The target is a bacterial TetR family transcriptional regulator.

Target sequence: MHRSTDTRPLDLPALSAAERLLIWGFRAKARSGSAVPTAADIQQVYDHFRVGDAVLSLESMIEIFACTAHTAIEVHCPTCPRISDSEGGILRAIAAAQQDRVDVAREQFERWLPPIGADWALAPVRGLATIFRIAGLILPDRHAPSVAHDRMMAMKSWFVGSATLH

Starting binder sequence: DDDDDAVVFRSFFDEDDEEYLKKILKRLFKFYKKLKKRLKKKKSRKYNAILEDEVLDYIRSIKKWYKKYFKDDDDDDFDFFDD

Here is the predicted structure of the unmutated complex.
Amino acid sequence: MHRSTDTRPLDLPALSAAERLLIWGFRAKARSGSAVPTAADIQQVYDHFRVGDAVLSLESMIEIFACTAHTAIEVHCPTCPRISDSEGGILRAIAAAQQDRVDVAREQFERWLPPIGADWALAPVRGLATIFRIAGLILPDRHAPSVAHDRMMAMKSWFVGSATLH
Amino acid sequence: DDDDDAVVFRSFFDEDDEEYLKKILKRLFKFYKKLKKRLKKKKSRKYNAILEDEVLDYIRSIKKWYKKYFKDDDDDDFDFFDD
């Protein structure tokens, strides 16, 4: 038995700039009735970071979630400092897609969506991954096993609080 | 847990409810045709070619599922898939 089995939730300040931009965009588009940010505000921010075409992918993912999710997918308001488990899963799926790990992205969506919905979600996920990558916005892979050293650190991050030895 | 404005996505998707599935498939098809049209306006972008190809595969998947479940008499609905 290790010292702790605690999985620490991600907070917005702990995210990279790419992750913050993605989550903010998703949160903002999910709130279609909000006065701020407007659709034009969202597009302008995304254009500034050279990911303006990704707004189409955000809209597609939201439509698929709304139409097919069997399990609740919770998306916080844009100012919330805490990342929901669902939002963490979205980040995981896109990071995996940037590494051509489409199977990992699909596995994440299958937790919320029927097989047909997960199939449909792969297109906008790959679009988001590609557009962000071309813009130099690379999401860290927080959940994938890697080399043996990284696996040890990742396992501590996955299951226990992080006390790393150097 | 102090975020009262959170959005929660959840549906009662049911693959066995033919009328519900048809309604969802039509809604998604209309959305992706609109998306395809928007992508066409932005043509000649390298990364848009990849996204456009994925959208076309999605449209074909929707047609396949529609044909699987509604293989008979709704020619008007089927005509929406001829693009």

All structures here are models, and every binding outcome is a prediction drawn from the modeled interface rather than a measurement.

## Variant 1: V7→Q, F9→D

With V7→Q and F9→D, the binder scores far below the starting design, which remains the template. Both positions lie on a binder strand that forms backbone hydrogen bonds with target V75 and I73. V7 rests against target A30 and R31, while F9 sits among A30, I62, F65, A66, I73 and V75. The variant cannot be placed reliably. Burying a charge in that hydrophobic pocket is a likely cause, though V7→Q may contribute.

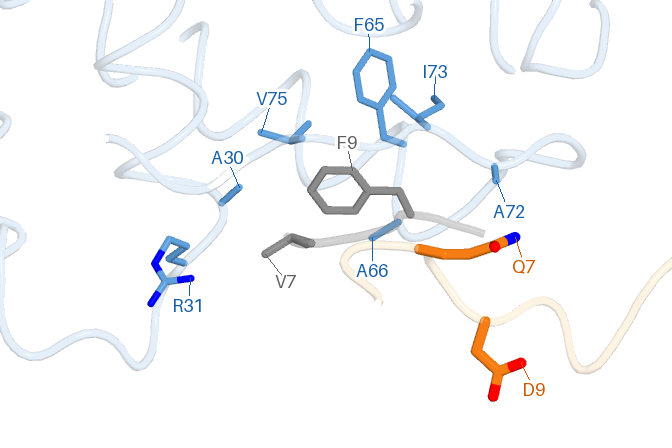
V7→Q and F9→D overlaid on the template's pose near target A30, R31, F65, I73 and V75, with old side chains gray, new ones orange and target residues blue. Dashes in these pictures mark polar contacts in a single prediction; the text goes by what most predictions agree on, which may be fewer bonds.

## Variant 2: R10→Y, S11→V

R10→Y with S11→V is predicted to strengthen binding, and this variant becomes the template. In the loop after the strand, Y10 gives up arginine's hydrogen bond to the backbone of target H70 and lies along H70, T71 and A72. V11 loses serine's side-chain hydrogen bonds but touches target T68 and A69 and keeps the backbone bond to A69. Closer packing may outweigh the lost polar contacts, with either substitution responsible.

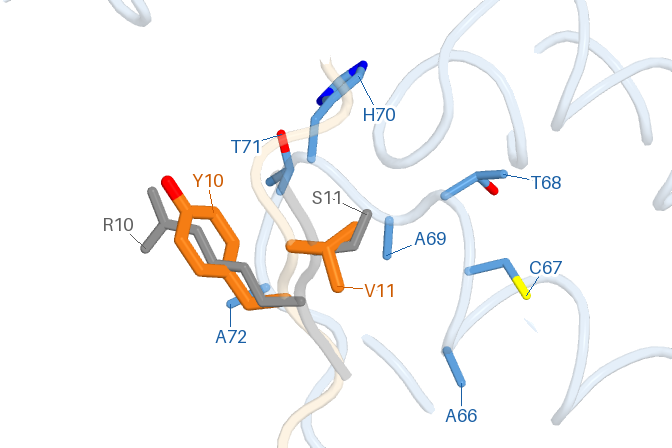
R10→Y and S11→V beside target residues A66 to A72.

## Variant 3: V11→E, Y58→F

The pair V11→E and Y58→F ranks level with the template, which is kept. E11 moves toward target C67 and retains the backbone bond to A69. On the binder's second helix, F58 still meets target I64 and W120 but loses contact with A123 and P124 and the hydroxyl's bond to the W120 backbone. Unless the effects cancel, neither valine nor that hydroxyl seems essential.

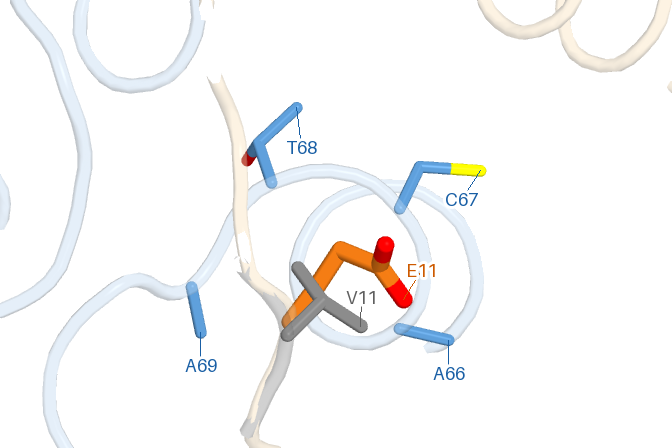
V11→E beside target A66, C67, T68 and A69.

## Variant 4: F13→L

F13→L ranks lower than the template. The ring of this binder loop residue reaches target T68, P114 and I116, whereas leucine only grazes C67 and T68. Binder V8 and V11 also lose contact with target E74 and T68, respectively. Leucine is still hydrophobic but appears too small to span this surface.

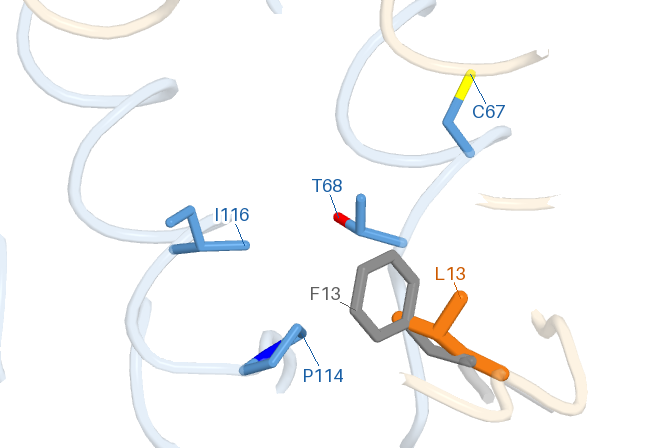
F13→L with target C67, T68, P114 and I116.

## Variant 5: E54→K, I62→V

For E54→K and I62→V, both on the binder's second helix, the predicted effect is negative. E54 lies against target A123 and R126, so lysine puts a positive charge beside the arginine. V62 keeps isoleucine's contact with target W120. The binder settles differently, and its Y32 loses a hydrogen bond to target S60. Repulsion is a plausible cause, although the smaller valine may also matter.

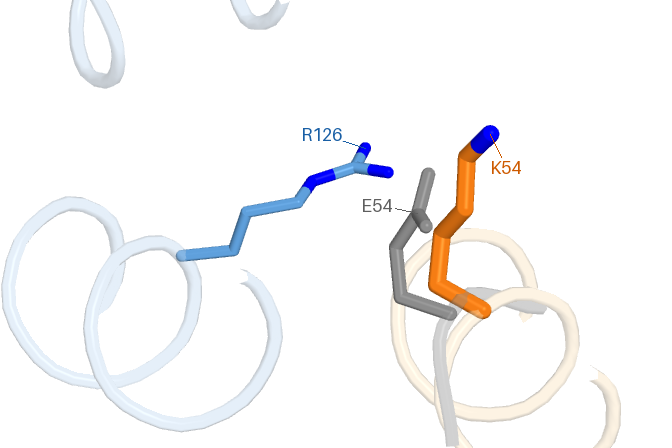
E54→K near target R126, with the old binder overlaid on the new pose.

## Variant 6: V8→A, E54→M

Combining V8→A with E54→M is predicted to weaken binding. On the binder strand, V8 covers target A72 and E74, while alanine only brushes I73 and E74. M54 sits loosely by target R126 and T130, with no negative charge to complement the arginine. Either loss could account for the drop.

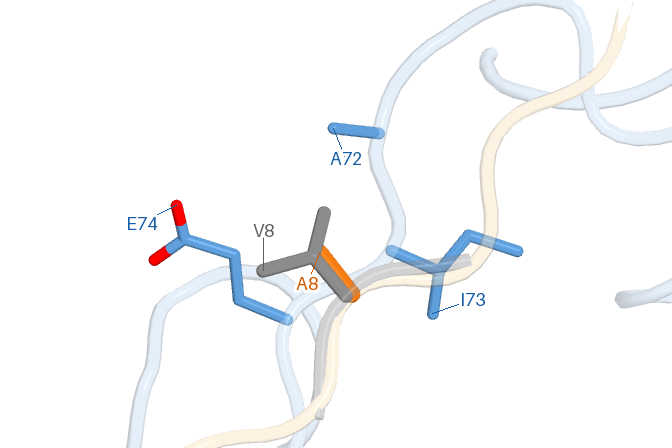
V8→A opposite target A72, I73 and E74.

## Variant 7: F9→R, E54→I

F9→R with E54→I ranks far lower than the template. R9 leaves the hydrophobic pocket unfilled, just skimming target A66 and A69, and I54 moves to target G127 and T130. The binder repositions, and its V7 loses backbone pairing with target V75. The larger drop than in the other E54 variants points to F9, suggesting that its ring holds the strand in place.

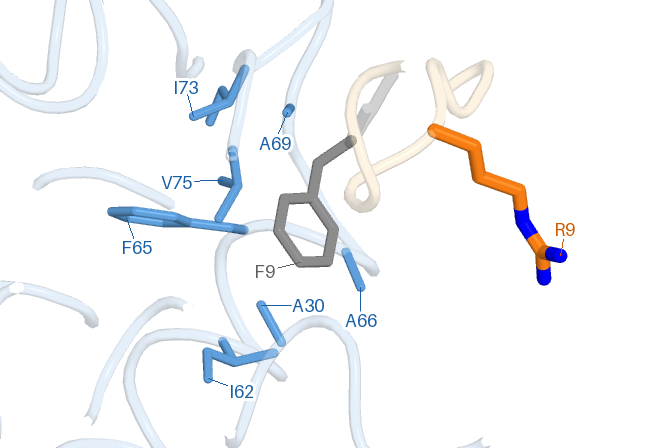
F9→R at the pocket formed by target A30, I62, F65, A66, I73 and V75.

## Variant 8: F9→S, K46→R

The variant carrying F9→S and K46→R scores far below the template and has no dependable bound model. Serine is too small and polar to replace the ring in its pocket. K46, in the loop between the binder's helices, touches target I134, and arginine preserves its charge, so F9→S is the likelier cause.

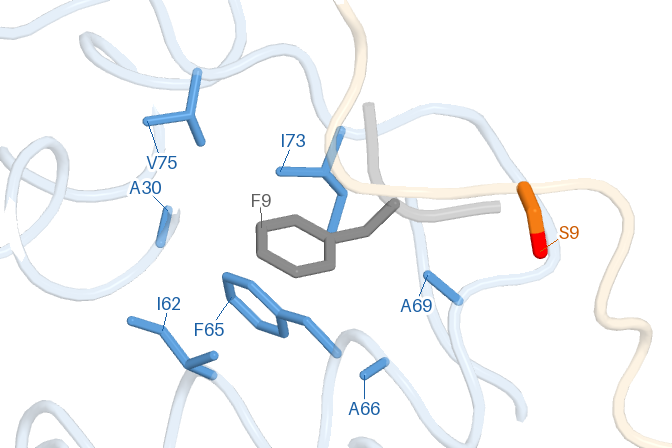
F9→S overlaid on the template's pose near target A30, I62, F65, A66, I73 and V75.

## Variant 9: Y10→A, I24→M

Y10→A and I24→M together have a negative predicted effect. Alanine gives up tyrosine's coverage of target H70, T71 and A72, retaining only faint contact with A69 and A72. On the binder's first helix, M24 keeps target C67 and also reaches W120. The lost surface at position 10 may outweigh that gain, or methionine may fit less well.

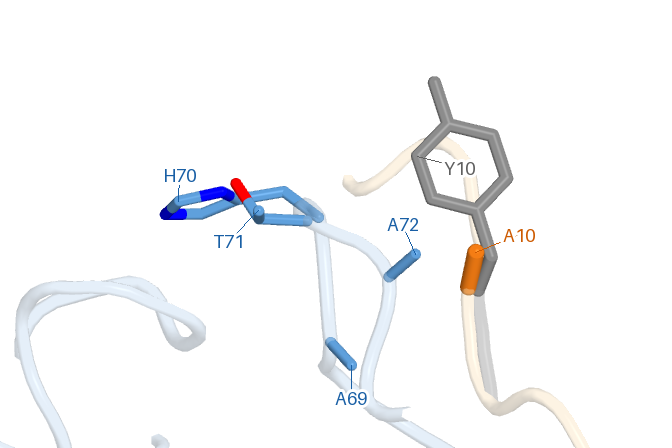
Y10→A beside target A69, H70, T71 and A72.

## Variant 10: D2→N, R38→M

Predicted binding weakens with D2→N and R38→M. Binder position 2 makes no lasting target contact in either form. On the first helix, M38 keeps arginine's contact with target L56 but cannot form its salt bridge to E59, which is the most evident explanation.

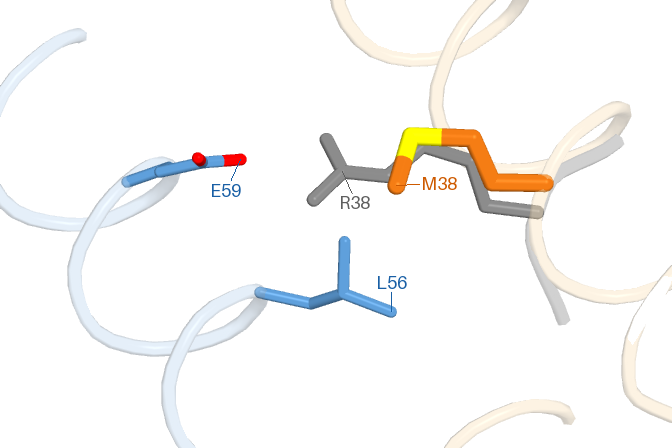
R38→M with target L56 and E59.

## Variant 11: Y10→V, S44→H

Y10→V with S44→H scores about the same as the template, which stays in place. V10 loses target H70 but, unlike alanine, still lies against T71 and A72, suggesting that a branched side chain is enough here. In the loop between the binder's helices, H44 gives up only serine's marginal contact with target D53.

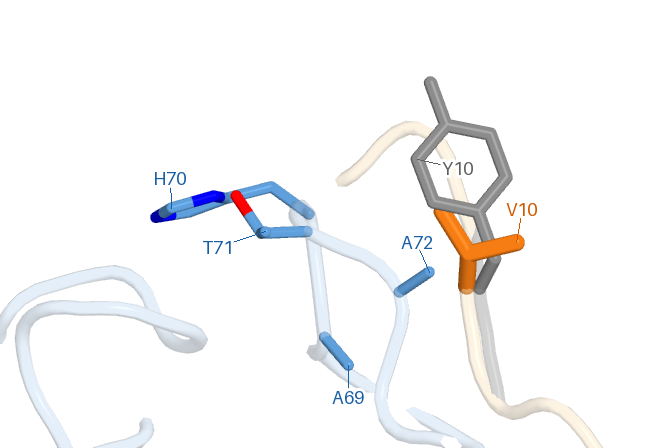
Y10→V beside target A69, H70, T71 and A72.

## Variant 12: L51→S

L51→S alone is predicted to weaken binding greatly, and no trustworthy complex emerges. This leucine on the binder's second helix makes only light contact with target D53, L56, S57, G127 and I131, too little to explain the drop. It may shield this region from water or support the binder's own fold.

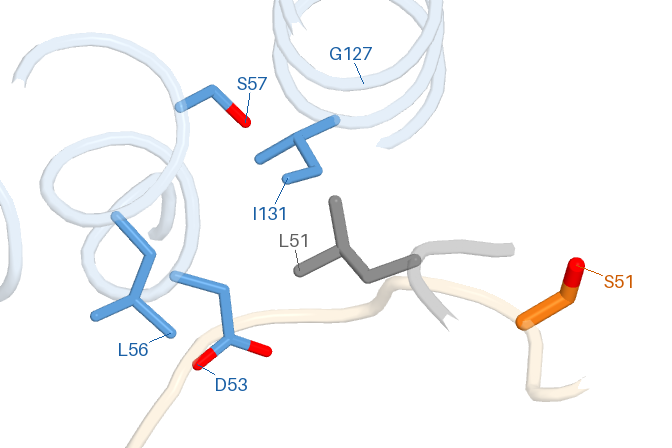
L51→S overlaid on the template's pose near target D53, L56, S57, G127 and I131.

## Variant 13: Y20→Q, K46→R

With Y20→Q and K46→R, the binder ranks higher and becomes the template. On the first helix, Q20 loses tyrosine's hydrogen bond to the backbone of target C67, and R46 loses lysine's contact with target I134. Binder V11 picks up C67, while F13 leaves target P114. These contacts do not explain the gain, but K46→R is evidently tolerated, which further implicates F9→S in variant 8.

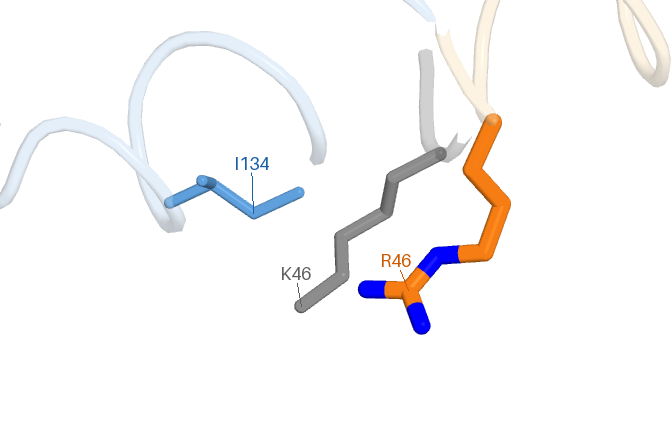
K46→R near target I134.

## Variant 14: Y32→M, S61→K

The predicted effect of Y32→M with S61→K is strongly negative. Y32, on the binder's first helix, touches and hydrogen bonds to target S60, and methionine does neither. On the second helix, K61 loses serine's slight contact with target I116 and W120. The binder changes position, breaking the salt bridge between its R38 and target E59. Y32 may help align the helix, though the bulkier, charged lysine could also be disruptive.

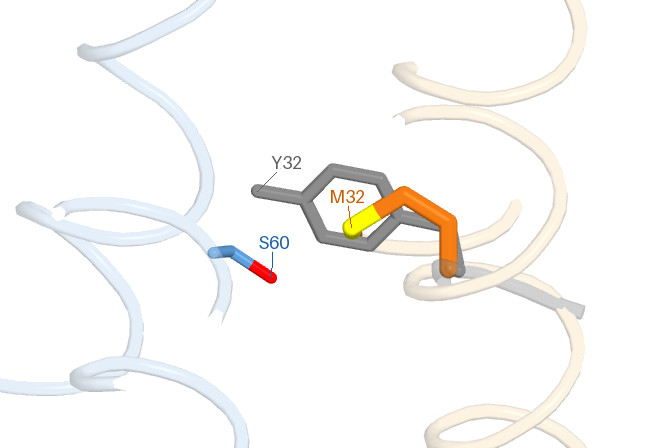
Y32→M near target S60, with the old binder overlaid on the new pose.

## Variant 15: V8→A, L35→N

V8→A combined with L35→N scores below the template. Alanine again loses valine's packing against target A72 and E74. On the first helix, N35 still meets target L56, but an amide is a poorer partner for leucine. Binder K42 also loses its salt bridge to target D53. Both V8→A variants decline, which suggests that valine matters without isolating its effect.

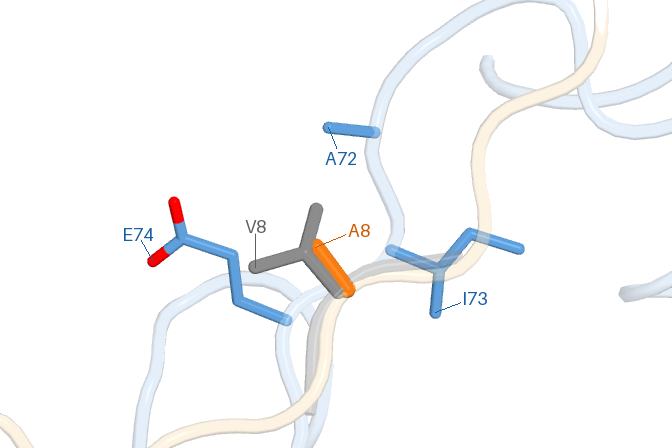
V8→A opposite target A72, I73 and E74.

## Variant 16: F31→S, R45→Q

A lower rank follows from F31→S with R45→Q. F31, on the binder's first helix, stretches across target E59, S60 and E63, while serine hardly reaches E63. Neighboring Y32 also loses its bond to S60. Loop position 45 stays clear of the target either way, so the missing ring is the probable cause.

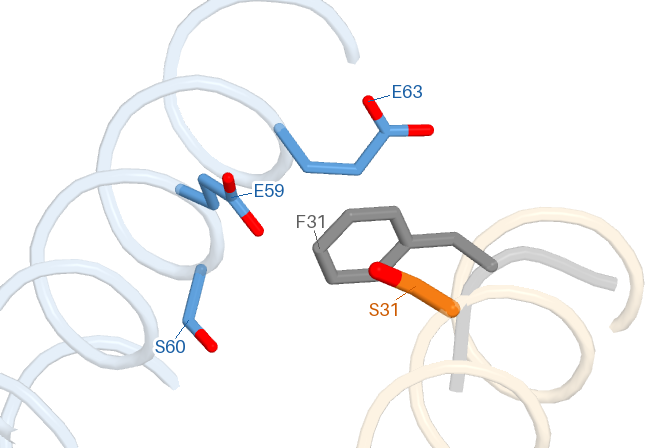
F31→S with target E59, S60 and E63.

## Variant 17: D17→E

D17→E scores above the template and is carried forward. On the binder's first helix, aspartate has no persistent target contact, while the longer glutamate just reaches target K156. Elsewhere, binder N48 gains hydrogen bonds to target S57 and the D53 backbone and touches I131, although K42 loses its salt bridge to D53. Charge attraction and glutamate's greater helix propensity may help, but the faint direct contact explains little.

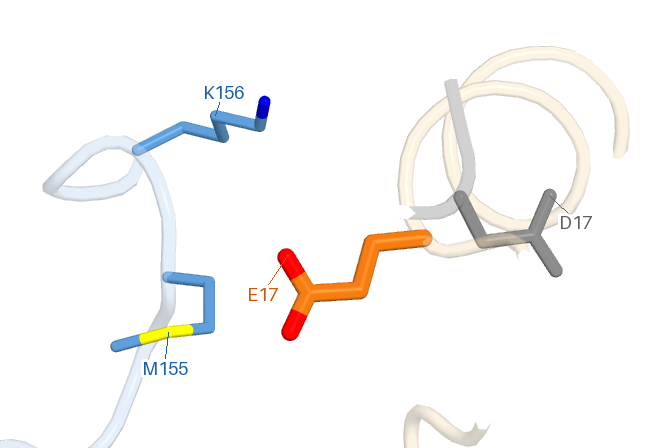
D17→E near target M155 and K156.

## What the predictions favor

Variant 17 is the best design overall and ranks far higher than the start, with a confidently modeled interface. It carries R10→Y, S11→V, D17→E, Y20→Q and K46→R.

Final binder sequence: DDDDDAVVFYVFFDEDEEEQLKKILKRLFKFYKKLKKRLKKKKSRRYNAILEDEVLDYIRSIKKWYKKYFKDDDDDDFDFFDD

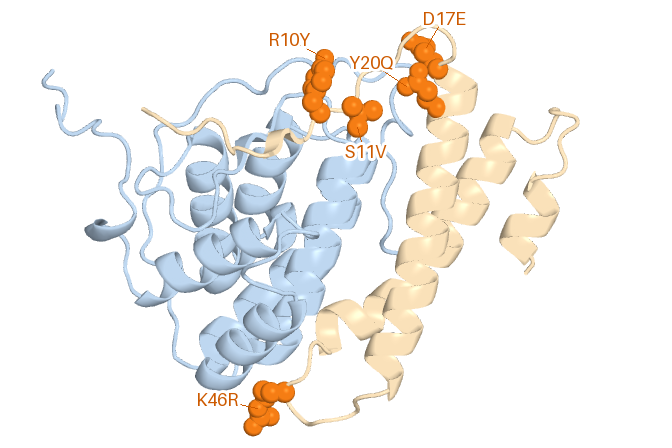
The final complex, with the target pale blue, the binder pale orange and side chains that differ from the start as orange spheres.

The predictions favor a binder strand paired with target I73 and V75, with F9 filling the adjacent hydrophobic pocket. Every variant with a charged or polar residue at position 9 falls far behind. Around that anchor, they favor valine at 8, tyrosine or valine at 10, and phenylalanine over leucine at 13, which meets target W158 in the final model. Position 11 appears more permissive, keeping its backbone bond to target A69 with each side chain tried.

On the binder's first helix, the models favor glutamate at 17, F31 across target E59, S60 and E63, Y32 bonded to S60, hydrophobic L35 against L56, and R38 paired with E59. On the second, they favor keeping L51 and an acidic residue at 54, near target A123 and R126. Most of these preferences are inferred from paired substitutions, while those at 13, 17 and 51 rest on single ones. The changes to avoid, on these predictions, are shrinking the contacting aromatics at 9, 13 and 31, making hydrophobic anchors polar, and placing a positive charge beside target R126.